Client: Which surface of the target, a bacterial acyl carrier protein, does this nanobody cover?

Target: MTELRETVRQFILANFLQGEDPSNLTDDTELKESGILDSLSTLKLVSFLEETFKVEFEANDLDAGNLASLASIEKLVRSKQK

Starting nanobody: QVQLQESGGGLVQAGGSLRLSCAASGRLYSNTIMGWFRQAPGKEREFVAAVLATGRVSYNADSVKGRFTISRDNAKNTVSLQMNSLKPEDTAVYYCAAIPAYITSEGEPDYWGQGTQVTVSS

Predicted structure:
Amino acid sequence: MTELRETVRQFILANFLQGEDPSNLTDDTELKESGILDSLSTLKLVSFLEETFKVEFEANDLDAGNLASLASIEKLVRSKQK
Amino acid sequence: QVQLQESGGGLVQAGGSLRLSCAASGRLYSNTIMGWFRQAPGKEREFVAAVLATGRVSYNADSVKGRFTISRDNAKNTVSLQMNSLKPEDTAVYYCAAIPAYITSEGEPDYWGQGTQVTVSS
Repeated sequence: MTELRETVRQFILANFLQGEDPSNLTDDTELKESGILDSLSTLKLVSFLEETFKVEFEANDLDAGNLASLASIEKLVRSKQK
Repeated sequence: QVQLQESGGGLVQAGGSLRLSCAASGRLYSNTIMGWFRQAPGKEREFVAAVLATGRVSYNADSVKGRFTISRDNAKNTVSLQMNSLKPEDTAVYYCAAIPAYITSEGEPDYWGQGTQVTVSS
């Protein structure tokens, strides 16, 4: 797991999954289907990503496929770091 | 300390429109999300709409998508909710909220307004 992906994983655990077993969040976890990301938690995640990785998102970037998993989020962030 | 003051509530007929406004007094963290929640009698408070600190990205609950528009003026520390095509089921107390996007070492709390009543008659 890359440093970027681990940073995102720790954010999700600390902010959206307090008290849950950390092993319940894997690279394969479907973040929206599992209920981890809803409307508000998605906005919190996007705000964190913009500040932490110094990137800017557009509304299209928030499509469900782009935020479906830790791997998808990593791809999205890296696509904005160029 | 931050205080939130809502305005713009009232009585309106079904199909009508209202515009809610919320002004924050005090200093918000740069990562603060502003938005609206509502609570009908006997129901849990539910998310309505919110917008990021930049004002570029917003999200609406499915039940109000296409009818409500949230906007934010960071120079005035205000957030507004334009509510169109109102239905009786939109009747609720609407609360403005200012929510830090993520936990910081300082533990900044969520801030809530006192609420403004919106009543939609049939």

Consultant: Mostly the helical stretch from target Ser39 to Glu51, flanked by Phe11 and Asn15 on one side and Glu56 to Leu62 on the other. Numbering is sequential along each chain. All structures and binding effects here are predictions, not measurements.

Client: Taking the start as the reference, what about binder tyrosine 29 to proline, isoleucine 103 to arginine and serine 105 to aspartate?

Consultant: The predicted effect is neutral. Positions 29 and 105 make no lasting contact either way. In CDR3, Arg103 loses a backbone hydrogen bond to target Asn15, apparently at little cost.

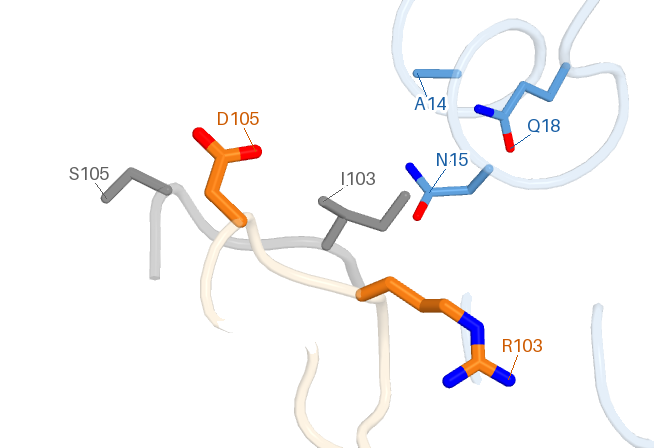
Isoleucine 103 to arginine and serine 105 to aspartate near target Asn15, with old side chains gray, new ones orange and target residues blue. Dashes in these pictures mark polar contacts in a single prediction; the discussion ignores those that don't recur across predictions.

Client: And valine 57 to leucine, in CDR2?

Consultant: It is expected to be a stronger binder, and becomes the reference. Valine packs only against target Leu62, while leucine also reaches Phe57, Glu58 and Ala59. Its extra carbon probably buries more nonpolar surface.

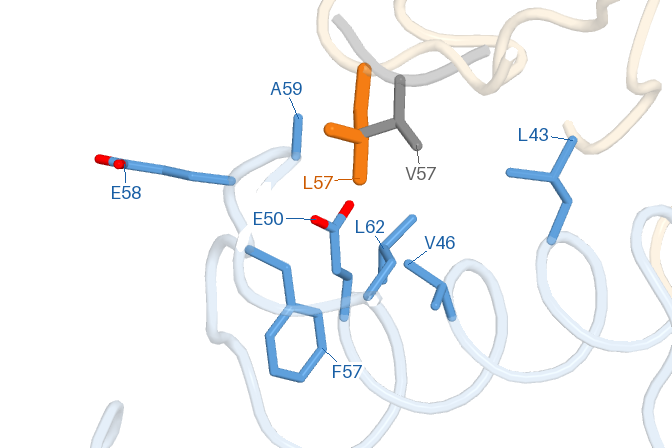
Valine 57 to leucine beside target Phe57, Glu58, Ala59 and Leu62.

Client: What about leucine 57 to isoleucine?

Consultant: The modelled interaction is about the same, so leucine stays. Isoleucine branches nearer the backbone and keeps only target Phe57; the contacts don't explain why that costs so little.

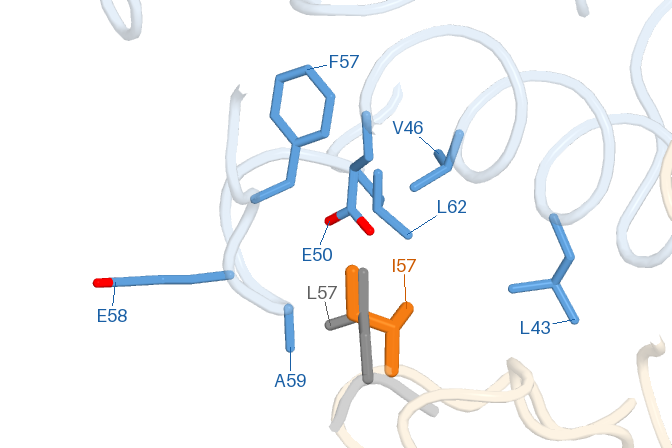
Leucine 57 to isoleucine near target Phe57 and Leu62.

Client: Isoleucine 33 to asparagine, isoleucine 99 to lysine and proline 100 to glutamate?

Consultant: This is expected to be a much weaker binder, with no reliable placement on the target. In the reference, CDR1's Ile33 covers target Leu43 and Lys44, CDR3's Ile99 covers Leu40, and binder Pro100 grazes Lys44. Polar groups plausibly suit those leucines poorly, though no substitution is isolated.

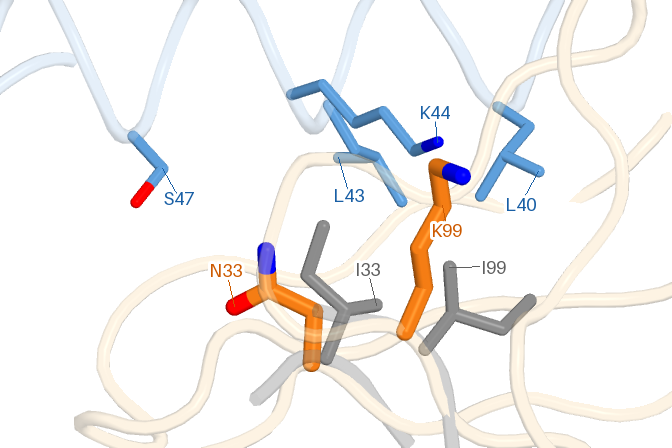
Isoleucine 33 to asparagine and isoleucine 99 to lysine, overlaid on the reference pose near target Leu40, Leu43 and Lys44.

Client: Arginine 56 to leucine, with isoleucine 99 to leucine?

Consultant: The predicted effect is strongly negative, and the binding position becomes uncertain. CDR2's Arg56 forms a salt bridge with target Glu50, packs against Glu56 and hydrogen-bonds to the Phe57 backbone. Leucine's side chain can make neither polar link, so I suspect that loss more than the conservative substitution at 99.

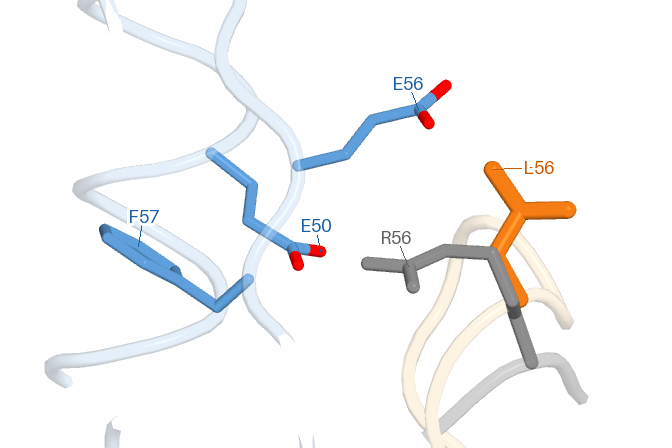
Arginine 56 to leucine near target Glu50, Glu56 and Phe57.

Client: Isoleucine 33 to proline, leucine 52 to phenylalanine and isoleucine 99 to leucine?

Consultant: The modelled interaction gets weaker. CDR2's Phe52 adds target Val46 and Ser47, Leu99 adds Leu43, and binder Asp110 pairs with target Lys44. But Pro33 loses Lys44, binder Tyr59 leaves target Leu43, and binder Tyr102 loses its hydrogen bond to target Glu51. The cause can't be singled out.

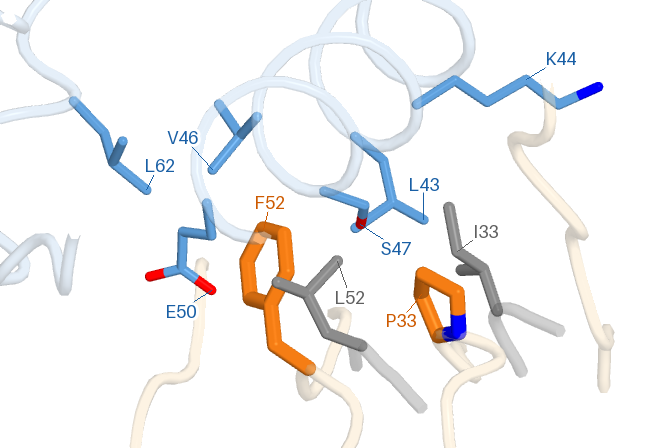
Leucine 52 to phenylalanine and isoleucine 33 to proline around target Leu43, Lys44 and Ser47.

Client: Alanine 101 to valine, in CDR3?

Consultant: Predicted binding holds steady. Alanine only brushes target Lys44 and Ser47, whereas valine rests against Phe11 and Lys44. There seems to be room, but no reward for filling it.

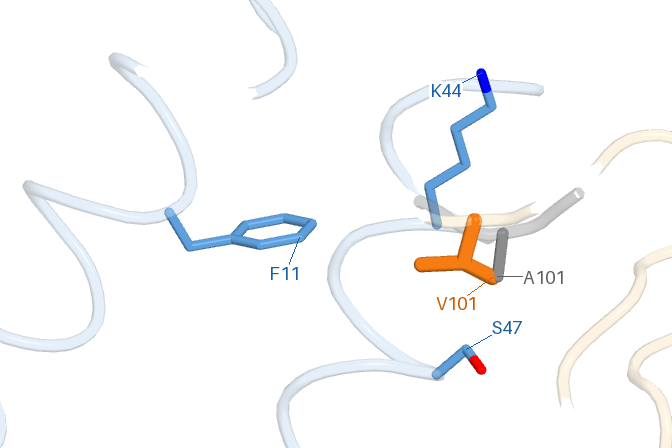
Alanine 101 to valine beside target Phe11, Lys44 and Ser47.

Client: Tyrosine 102 to phenylalanine?

Consultant: The predicted effect is neutral. Removing the hydroxyl ends the hydrogen bond to target Glu51, but the ring keeps Phe11 and packs against Phe48 and Glu51. Ring packing appears sufficient.

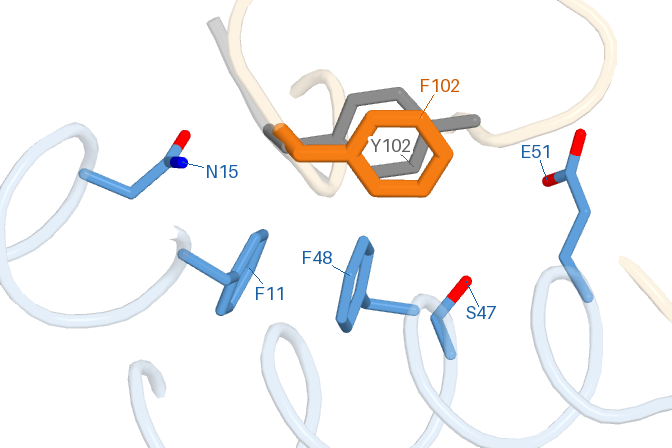
Tyrosine 102 to phenylalanine among target Phe11, Phe48 and Glu51.

Client: Arginine 56 to glutamine, isoleucine 99 to phenylalanine and alanine 101 to phenylalanine?

Consultant: It is expected to be a far weaker binder, without a dependable pose. Uncharged glutamine cannot form the salt bridge to target Glu50, and two new rings may crowd Leu40 and Lys44. Either could contribute.

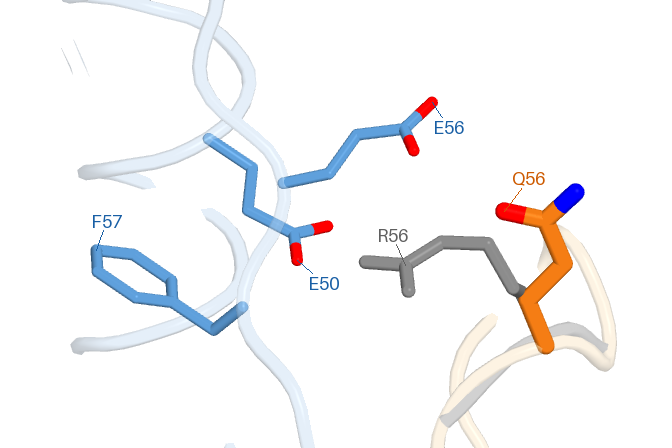
Arginine 56 to glutamine, overlaid on the reference pose near target Glu50, Glu56 and Phe57.

Client: Leucine 52 to tyrosine, with isoleucine 103 to asparagine?

Consultant: The modelled interaction changes little. Tyr52 hydrogen-bonds to the target Leu43 backbone and adds Val46 and Ser47. Asn103 lets go of target Asn15 and Gln18, and binder Tyr59 leaves target Ser39 and Leu43. Gains and losses may cancel.

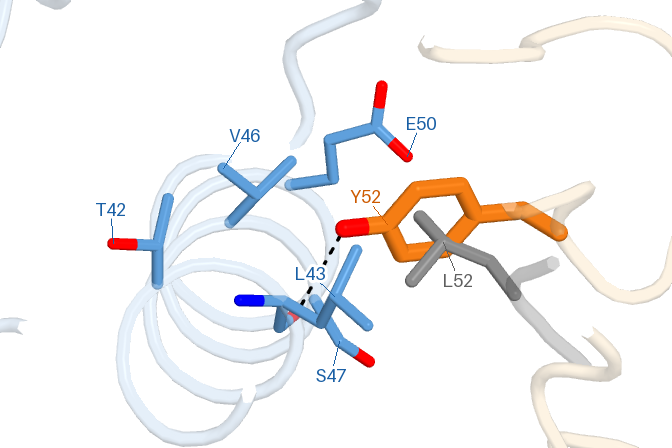
Leucine 52 to tyrosine near target Leu43, Val46 and Ser47.

Client: Isoleucine 33 to phenylalanine, leucine 57 to asparagine and tyrosine 102 to serine?

Consultant: The predicted effect is heavily negative, and no convincing complex emerges. Three contact sites change together: more bulk by target Leu43, a polar amide by Phe57, and no ring against Phe11. Their shares can't be separated.

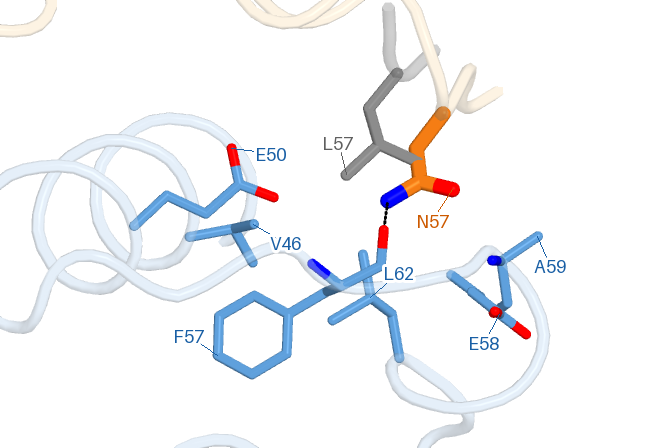
Leucine 57 to asparagine near target Phe57, Ala59 and Leu62.

Client: Leucine 57 to serine, tyrosine 59 to phenylalanine and isoleucine 99 to leucine?

Consultant: It is expected to bind about as well as the reference. Ser57 trades its packing for a hydrogen bond to target Glu50, which loses its salt bridge with binder Arg56. CDR2's Phe59 moves from target Ser39 and Leu43 to Val46 and the patch Leu57 vacates, probably compensating. Leu99 still covers target Leu40.

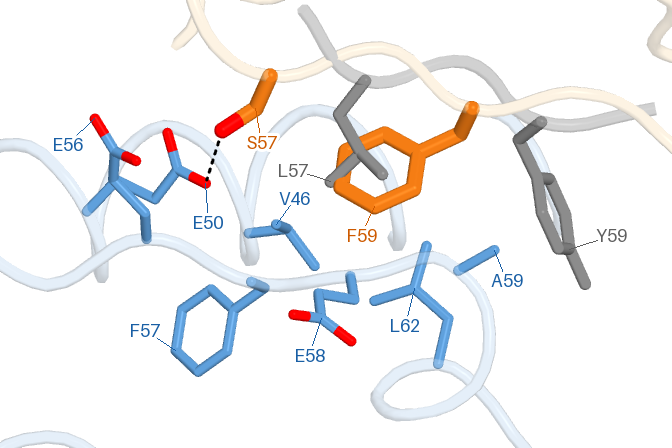
Tyrosine 59 to phenylalanine and leucine 57 to serine near target Glu50, Phe57 and Leu62.

Client: Proline 109 to tyrosine?

Consultant: The predicted effect is neutral. Neither residue at this CDR3 position engages the target, and binder Tyr102 again loses its hydrogen bond without evident harm.

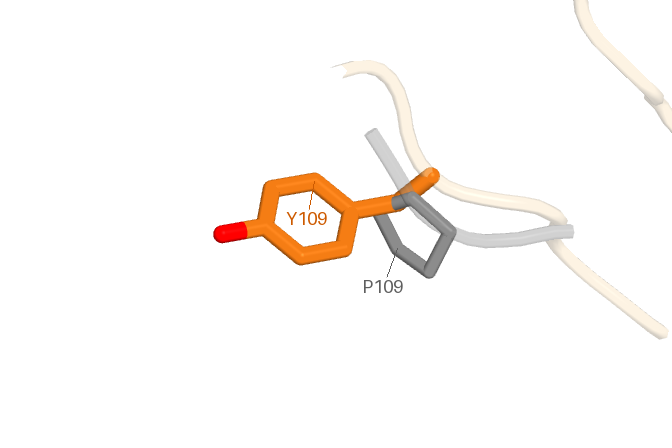
Proline 109 to tyrosine, with no target residue close enough to draw.

Client: Tyrosine 59 to isoleucine, with glutamate 106 to aspartate?

Consultant: The modelled interaction gets much stronger, making this the reference. Ile59 keeps target Ser39 and Leu43 and adds Thr42 and Leu62, while binder Leu52 gains target Ser47. A smaller side chain may nestle better against the helix. Position 106 makes no steady contact before or after, so 59 is the likelier cause, though it isn't isolated.

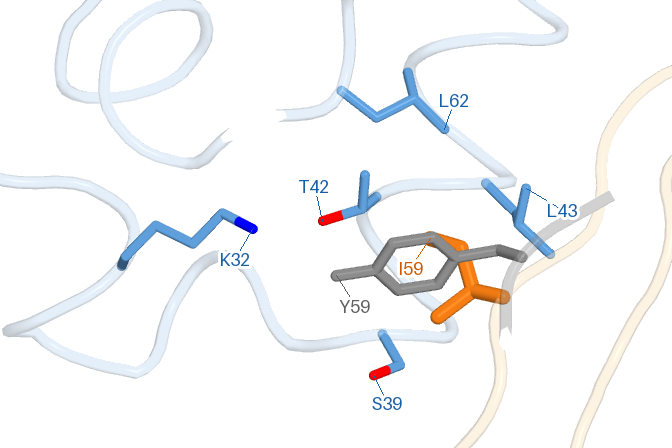
Tyrosine 59 to isoleucine among target Ser39, Thr42, Leu43 and Leu62.

Client: Valine 51 to tyrosine, in CDR2?

Consultant: It is expected to be a much weaker binder. Both residues merely skim target Leu43, so the damage is probably indirect, with the ring displacing the loop. Despite some new packing elsewhere, binder Leu52 loses target Ser47 and binder Leu57 loses target Phe57.

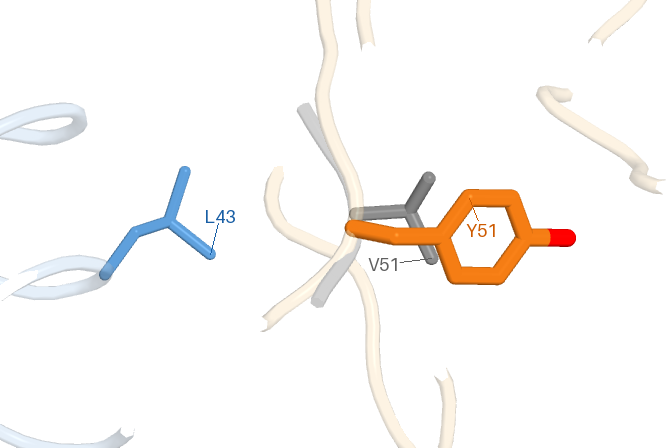
Valine 51 to tyrosine near target Leu43.

Client: Leucine 57 to tyrosine, with alanine 101 to glycine?

Consultant: The predicted effect is sharply negative. Tyr57 leaves target Phe57 and Glu58 for Leu43 and Leu62, and binder Ile59 loses Leu62, suggesting competition for space. Gly101 stays at the fringe of the interface, but might loosen CDR3.

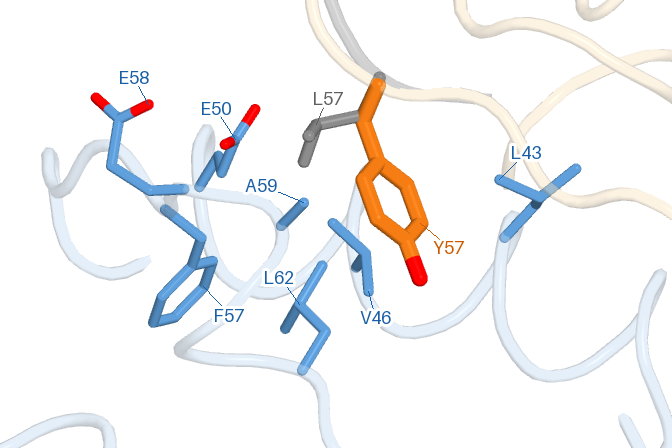
Leucine 57 to tyrosine near target Leu43, Phe57 and Leu62.

Client: Leucine 52 to alanine, isoleucine 59 to glutamine and isoleucine 103 to proline?

Consultant: The modelled interaction gets stronger, so this becomes the reference. Ala52 hardly reaches target Leu43 and Ser47, Gln59 keeps only Ser39 and Leu43, and Pro103 loses the Asn15 hydrogen bond. However, binder Ile33 gains target Leu40, and binder Leu57 trades target Ala59 for Val46 and Leu62. Less bulk may let these neighbours settle, but the contacts don't fully explain the gain.

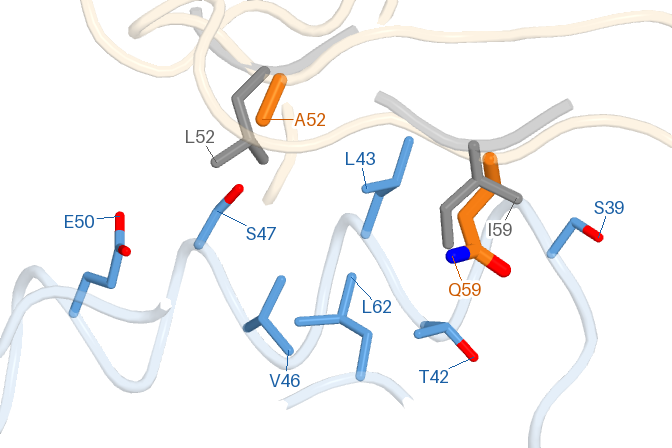
Isoleucine 59 to glutamine and leucine 52 to alanine near target Ser39, Leu43 and Ser47.

Client: Which design is best overall?

Consultant: That one, carrying Ala52, Leu57, Gln59, Pro103 and Asp106. It is expected to be a far stronger binder than the start, with a confidently modelled interface.

Final nanobody: QVQLQESGGGLVQAGGSLRLSCAASGRLYSNTIMGWFRQAPGKEREFVAAVAATGRLSQNADSVKGRFTISRDNAKNTVSLQMNSLKPEDTAVYYCAAIPAYPTSDGEPDYWGQGTQVTVSS

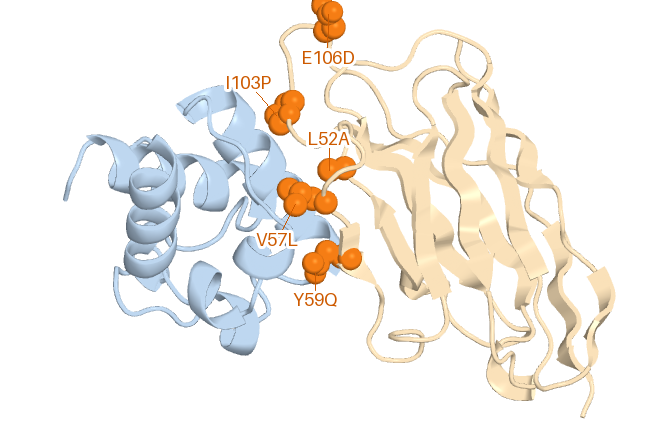
The final complex, with the target pale blue, the binder pale orange and side chains differing from the start as orange spheres.

Client: So what does this target want from a binder?

Consultant: The predictions favor aliphatic side chains at binder positions 33 and 99, over target Leu40, Leu43 and Lys44, and leucine or isoleucine at 57, against target Phe57. They favor an aromatic ring at binder 102 against target Phe11, and arginine at 56 facing target Glu50 and Glu56. Its salt bridge can lapse, but both designs replacing that arginine fare badly.

Beside target Ser39 and Leu43, the best predictions have isoleucine or glutamine at binder 59, with framework Phe47 also touching Ser39. Binder positions 52 and 103 appear tolerant. The predictions argue against tyrosine at binder 51 and, from combined substitutions only, against tyrosine at 57 or polar side chains at 33 and 99.